Substitutions in an 87-residue minibinder against an XRE family transcriptional regulator

Target, an XRE family regulator from Alphaproteobacteria (possibly a single domain): MPRSSPAIAVMPEAVMSSLVLFGAHLRTARQRRDESLRTMAARIGTSIPTLRRMEAGDPKVAIGVYATALWIFGKASTLGDILEPASDEYATMLDVDRADRRRARR

Starting binder: SERELKRVENRIEDMIPERKSKASPEELPFFEALNAFVDNFFLAGGKGDPADLRAAQQAVVENHEATPEQRALADRVLELILEVAAQ

The two are predicted to dock like this:
């Protein structure tokens, strides 16, 4: 029986669509580099069936497998930078709002 | 060469459906078995005795009661695998 976490069971369609697209782009990136499923799975350190699932966007594939694939494609920093504090515009506005409220209180 | 092996591997990969939207649940066991046959061949270095390769492919076809279309696909895959093994 496949096991699914509560988060996977109620995952928004937009999230699943993004994972499917990401998987498809990972496959395209591999194929454009003339890498086979066999050689790419060996480079990542995973099985060929797991790599197939990742390229299909399977949310049950460990994030470490996705991250290692990104590292192989020279994109490890892209993952780490997604919510970099300086580039998190919403949180920056929250910081400004707190500072403004402190100044207004005197 | 390893470069040529990877190119044939990728050609065979494109021939076999692996996405949920392209294969029905009833078809998946056949495609999974065919993929396993291919994967094992290339993991072994793209080598194998032709008689053993034919027998392994025939087992996929028989064990999954392959349709004529699935049988034709398995035969095309075997043809490419035998070409690689002959080199």
């Amino acid at each position: 029986m496949p096991r699914s976490s509560p988060a996977i069971a109620v995952m928004p369609e937009a999230v699943m669509s993004s994972l499917v697209l990401f998987g498809a782009h990972l496959r395209t990136a591999r194929q454009r580099r003339d890498e086979s499923l066999r050689t790419m799975a060996a480079r990542i350190g995973t099985s060929i069936p797991t790599l197939r699932r990742m390229e299909a966007g399977d949310p049950k594939v460990a994030i470490g497998v996705y991250a290692t694939a990104l590292w192989i494609f020279g994109k490890a920093s892209t993952l780490g930078d997604i919510l970099e504090p300086a580039s998190d515009e919403y949180a920056t506005m929250l910081d400004v709002d707190r500072a403004d409220r402190r100044r207004a209180r005197r | 060469s390893e470069r040529e092996l990877k190119r044939v591997e990728n050609r065979i990969e494109d021939m076999i459906p692996e996405r949920k939207s392209k294969a029905s649940p009833e078809e998946l066991p056949f495609f999974e078995a065919l993929n396993a046959f291919v994967d094992n061949f290339f993991l072994a270095g793209g080598k194998g005795d032709p008689a053993d390769l034919r027998a392994a492919q025939q087992a996929v076809v028989e064990n999954h009661e392959a349709t004529p279309e699935q049988r034709a696909l398995a035969d095309r895959v075997l043809e490419l695998i035998l070409e690689v093994a002959a080199q």

The target site was rich in arginine. Its helices supplied Arg27, Arg30, Gln31, Arg33, Leu37, Arg38, Thr39, Ile48 and Arg52, and a loop supplied Asp34, Glu35 and Ser36. The binder faced it with helices 1 and 2. Nothing was measured: all structures and effects on binding were computed. Each variant was compared with the parent sequence, the best design up to that point.

(1) Changing leucine 43 to glutamate appeared to lower predicted affinity sharply. In helix 2, Leu43 had rested against target Arg38 and Ile48, and the variant could not be placed reliably. A carboxylate was probably a poor partner for the hydrocarbon of Ile48, despite the positive charge nearby.

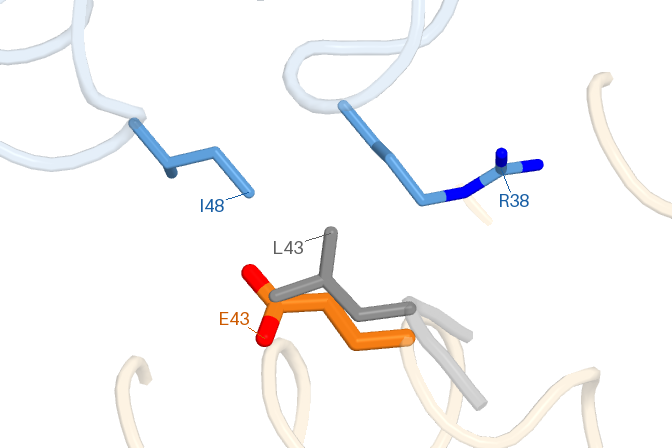
Leucine 43 to glutamate beside target Arg38 and Ile48, with the old side chain gray, the new one orange and target residues blue. Each close-up shows one of several predicted models, with close polar atoms joined by dashes; the discussion ignores those that don't recur across predictions.

(2) According to the prediction, glutamate 18 to alanine with asparagine 35 to histidine bound far worse than the parent sequence. Binder Glu18 had formed salt bridges with target Arg27 and Arg52, and binder Asn35 had lain against Arg52. No dependable complex emerged, and the two effects could not be separated.

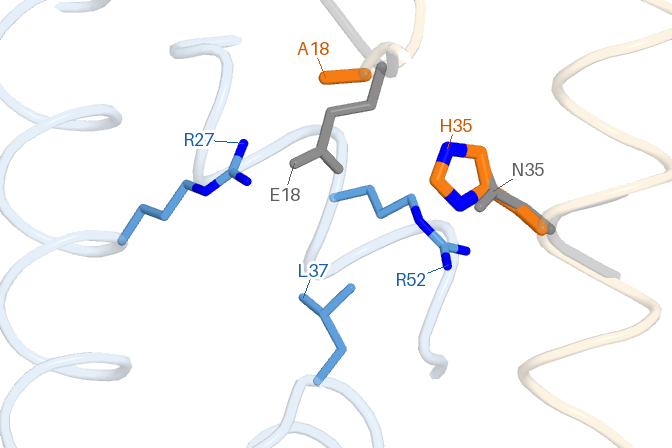
Glutamate 18 to alanine and asparagine 35 to histidine, overlaid on the parent pose near target Arg27 and Arg52.

(3) For lysine 6 to asparagine with glutamine 57 to histidine, modelled binding was stronger. Lys6, in helix 1, had leaned on target Ser36 and Thr39. Asn6 kept the Ser36 contact and hydrogen-bonded to the target's Asp34 backbone and Arg38. Binder Arg3 and Arg7 now engaged Asp34, while binder Glu2 lost its salt bridge to Arg38. Position 57, in helix 3, made no lasting contact either way, so Asn6 was the likelier cause, although it was not tested alone. Both substitutions entered the parent sequence.

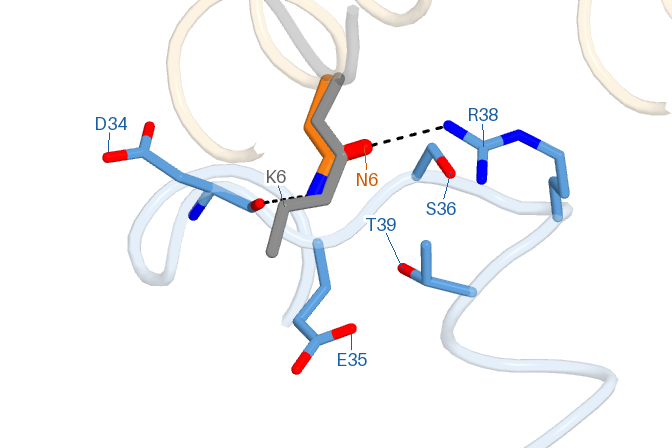
Lysine 6 to asparagine among target Asp34, Ser36, Arg38 and Thr39.

(4) Arginine 7 to phenylalanine with glutamate 13 to serine seemed to reduce predicted affinity. Phe7 gave up the salt bridge to target Asp34. Glu13 had paired with target Arg27 and Arg30, whereas the short Ser13 only grazed target Leu37 and Arg52. New contacts from binder Asn6, Asn10 and Pro17 apparently did not compensate.

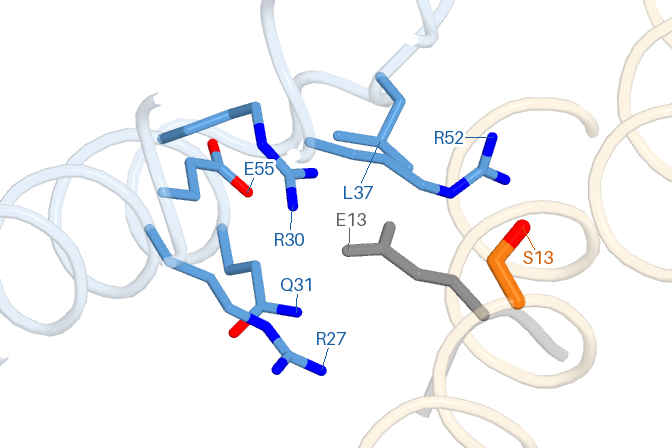
Glutamate 13 to serine near target Arg27, Arg30, Leu37 and Arg52.

(5) The prediction put glutamate 13 to phenylalanine with glutamate 18 to arginine far below the parent sequence, with no reliable binding geometry. Both glutamates had paired with target Arg27. Removing two negative charges and adding a positive one plausibly disfavored this basic surface.

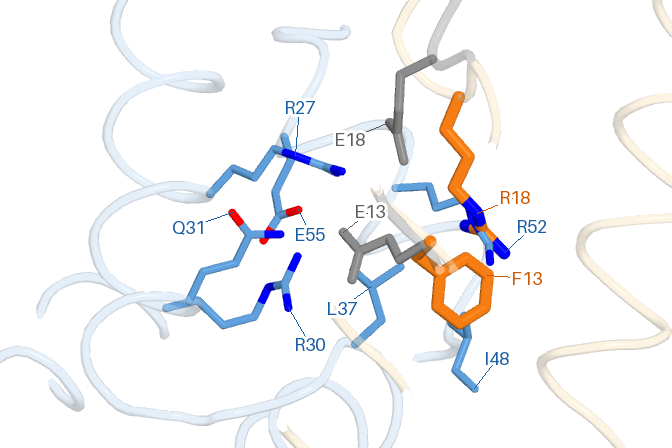
Glutamate 13 to phenylalanine and glutamate 18 to arginine, overlaid on the parent pose near target Arg27, Arg30 and Arg52.

(6) With glutamate 13 to glutamine and aspartate 14 to threonine, computed binding was weaker. Gln13 still lay against target Leu37 but formed no salt bridges. Thr14 only brushed target Arg27 and Gln31, where Asp14 had made a salt bridge and a hydrogen bond, respectively. Either loss could have contributed.

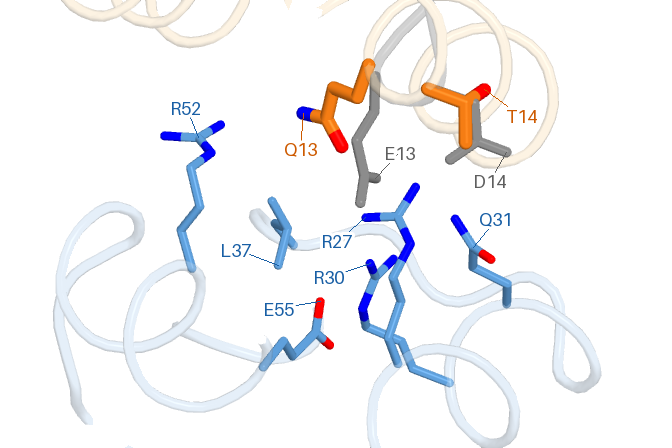
Glutamate 13 to glutamine and aspartate 14 to threonine near target Arg27, Arg30, Gln31 and Leu37.

(7) Glutamate 18 to tryptophan with phenylalanine 42 to tryptophan appeared to leave predicted affinity about where it was. Trp18 traded the salt bridge to target Arg27 for broad contact with target Ala24, Arg27, Glu55 and Ala56, which may have offset the loss. Position 42 remained at the fringe of target Arg38. Neither substitution was kept.

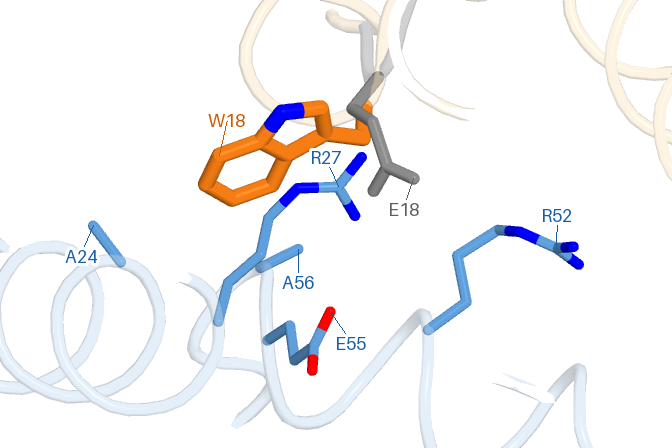
Glutamate 18 to tryptophan beside target Ala24, Arg27, Glu55 and Ala56.

(8) Asparagine 6 to glutamine with arginine 7 to glutamate was predicted to bind worse than the parent sequence. The longer Gln6 shifted its hydrogen bonds from target Asp34 and Arg38 to the Ser36 backbone and Thr39. Glu7 lost contact with Asp34, as might be expected of like charges, and binder Arg3 also let go of it.

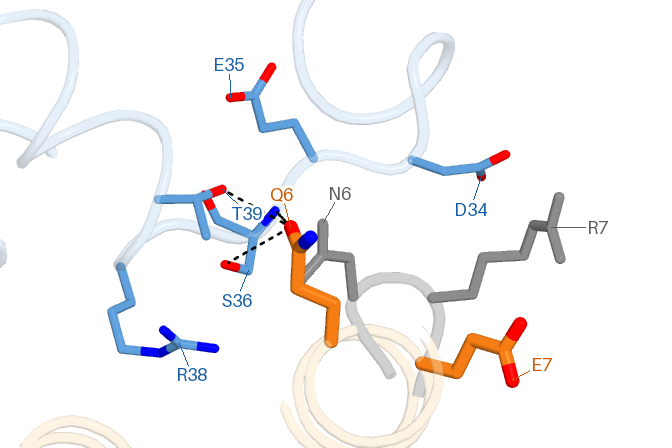
Asparagine 6 to glutamine and arginine 7 to glutamate near target Asp34, Ser36, Arg38 and Thr39.

(9) For leucine 5 to valine with arginine 7 to tyrosine, modelled binding was much weaker. Position 5 stayed marginal to target Arg38, while Tyr7 lost the salt bridge to target Asp34. That pointed to position 7, although the contacts did not fully explain so large a drop.

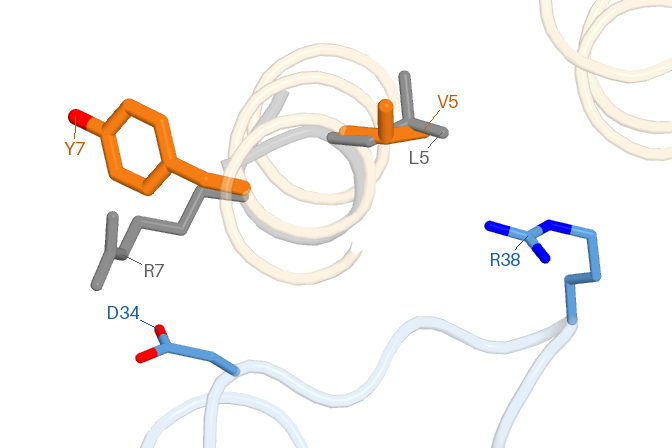
Leucine 5 to valine and arginine 7 to tyrosine near target Asp34 and Arg38.

(10) Leucine 43 to alanine seemed to lower predicted affinity greatly. Ala43 no longer reached target Ile48 and scarcely met Arg38, and binder Glu13 lost its hold on target Arg27. Together with variant 1, this suggested that position 43 needed both bulk and nonpolar character.

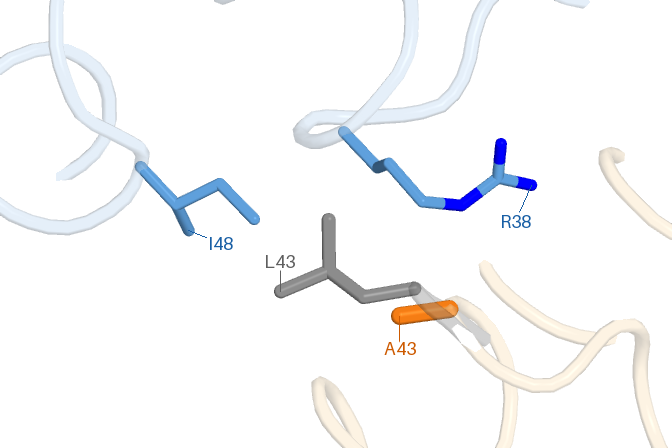
Leucine 43 to alanine beside target Arg38 and Ile48.

(11) According to the prediction, leucine 5 to arginine bound much like the parent sequence. Leu5 had only skimmed target Arg38, and Arg5 made no persistent contact, consistent with a peripheral position. Leucine was retained.

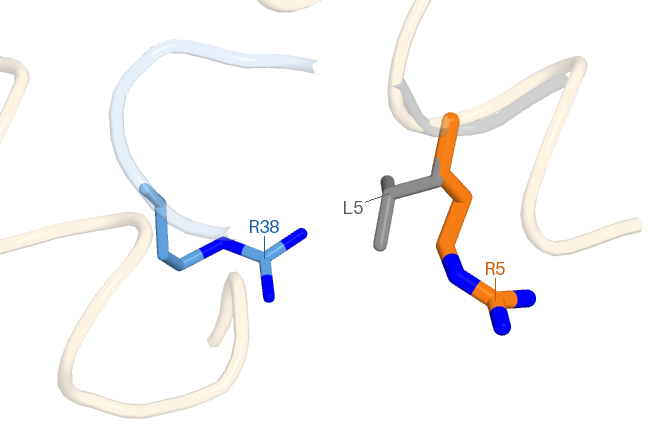
Leucine 5 to arginine near target Arg38.

(12) With asparagine 10 to alanine and lysine 20 to tryptophan, computed binding was far weaker. Ala10 could not replace the hydrogen bonds from Asn10 to target Arg30 and the Glu35 backbone, and binder Arg3 released target Asp34. Position 20 was away from the interface throughout, which implicated the loss of Asn10 without isolating it.

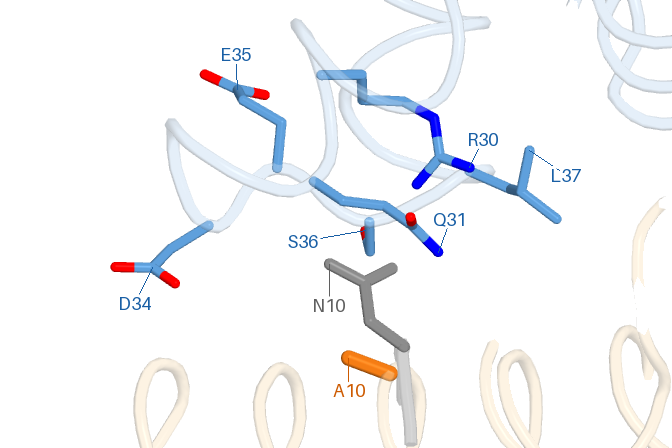
Asparagine 10 to alanine near target Arg30, Asp34 and Glu35.

(13) Glutamate 13 to lysine appeared to cut predicted affinity severely, and the model found no trustworthy complex. The substitution put a positive charge where glutamate had paired with target Arg27 and Arg30, making repulsion a likely contributor.

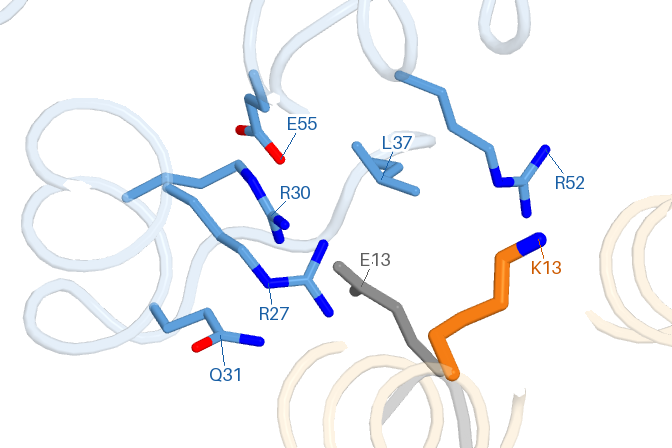
Glutamate 13 to lysine, overlaid on the parent pose near target Arg27, Arg30 and Leu37.

(14) Asparagine 35 to valine was predicted to bind worse than the parent sequence. Val35 kept only slight contact with target Arg52, and binder Glu18 and Asp39 lost interactions with target Arg27 and Ile48, respectively. A polar amide may have suited the arginine better than a branched hydrocarbon did.

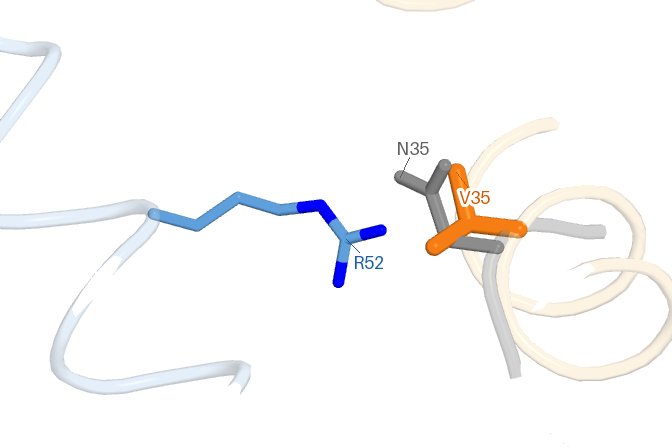
Asparagine 35 to valine beside target Arg52.

(15) For aspartate 39 to tyrosine, modelled binding was much weaker. The ring lay against target Arg38 and Ile48, but the salt bridge to target Arg52 disappeared, as did the hydrogen bond from binder Asn6 to Arg38. The added bulk apparently could not replace the charge pair.

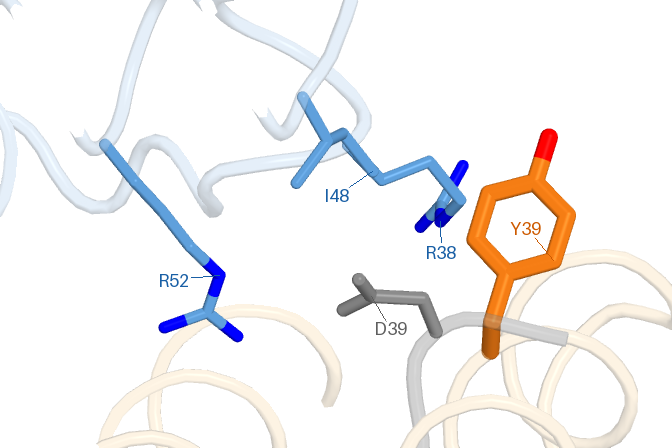
Aspartate 39 to tyrosine among target Arg38, Ile48 and Arg52.

(16) Arginine 3 to serine seemed to leave predicted affinity essentially unchanged, although Ser3 lost the salt bridge to target Asp34. Binder Arg7 still paired with that aspartate and may have sufficed. The substitution was not adopted.

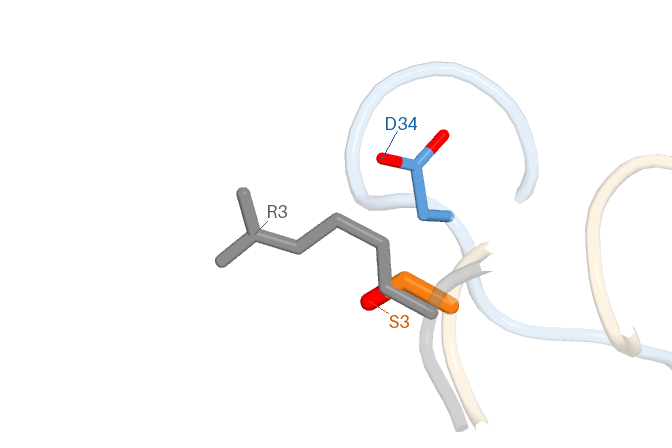
Arginine 3 to serine near target Asp34.

(17) The prediction placed arginine 7 to lysine with glutamate 9 to isoleucine far below the parent sequence, and the binding geometry was uncertain. Lys7 preserved the charge that had faced target Asp34. Ile9 could form neither the hydrogen bond to target Ser36 nor the salt bridge to Arg38 that Glu9 had made, so it was the more probable cause, though untested alone.

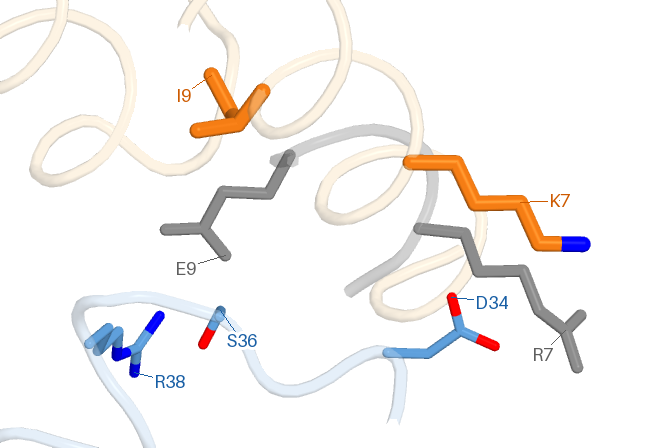
Arginine 7 to lysine and glutamate 9 to isoleucine near target Asp34, Ser36 and Arg38.

(18) With glutamate 13 to phenylalanine and phenylalanine 42 to leucine, computed binding was far weaker, and no convincing complex formed. Binder Phe42 had been marginal to target Arg38. Removal of the Glu13 carboxylate, which accompanied a decline in every variant that lacked it, was the simpler explanation.

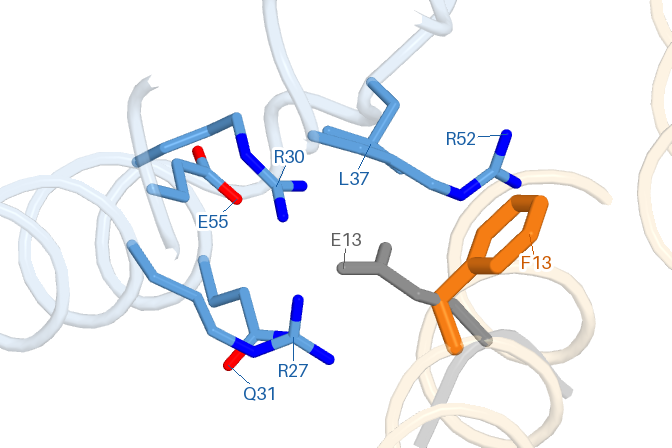
Glutamate 13 to phenylalanine, overlaid on the parent pose near target Arg27, Arg30 and Leu37.

(19) Aspartate 14 to asparagine appeared to raise predicted affinity. Asn14 replaced the salt bridge to target Arg27 with a hydrogen bond and kept the bond to target Gln31. Binder Glu13 exchanged target Arg30 for Arg52 as a partner and no longer lay close to the like-charged target Glu55. That rearrangement may have accounted for the gain, and the substitution was carried forward.

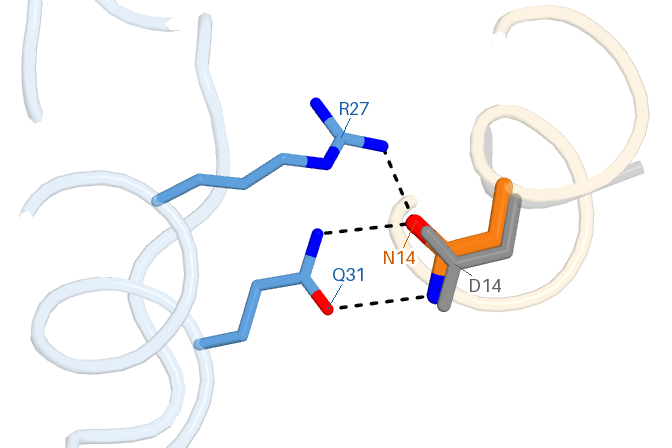
Aspartate 14 to asparagine beside target Arg27 and Gln31.

The best design combined lysine 6 to asparagine, aspartate 14 to asparagine and glutamine 57 to histidine. It was predicted to bind far better than the starting binder, with a confidently modelled interface.

Final binder: SERELNRVENRIENMIPERKSKASPEELPFFEALNAFVDNFFLAGGKGDPADLRAAHQAVVENHEATPEQRALADRVLELILEVAAQ

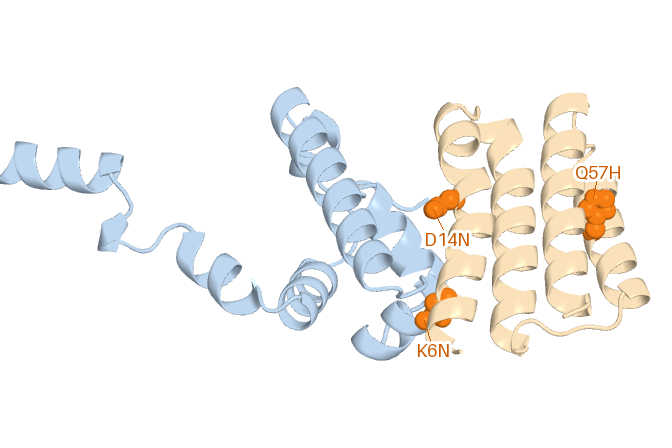
The final complex, with the target pale blue, the binder pale orange and side chains that differ from the start as orange spheres.

Overall, the predictions favored a binder that met the target's arginines with well-placed carboxylates: Glu9 at Arg38, Glu13 at Arg27 and Arg52, and Asp39 at Arg52. Around these, they favored short neutral amides, with binder Asn6 and Asn10 bonding to the target loop backbone, Asn14 to target Arg27 and Gln31, and Asn35 lying against target Arg52. Binder Arg7 supplied a positive charge for target Asp34, and Leu43 supplied nonpolar bulk for target Ile48 and Arg38. The evidence for positions 6, 7, 9 and 10 came only from paired substitutions, while positions 3, 5, 18 and 42 tolerated at least one replacement. The predictions argued against removing or reversing the charge at position 13, shrinking or charging Leu43, and replacing the polar side chains at positions 35 and 39 with greasier ones.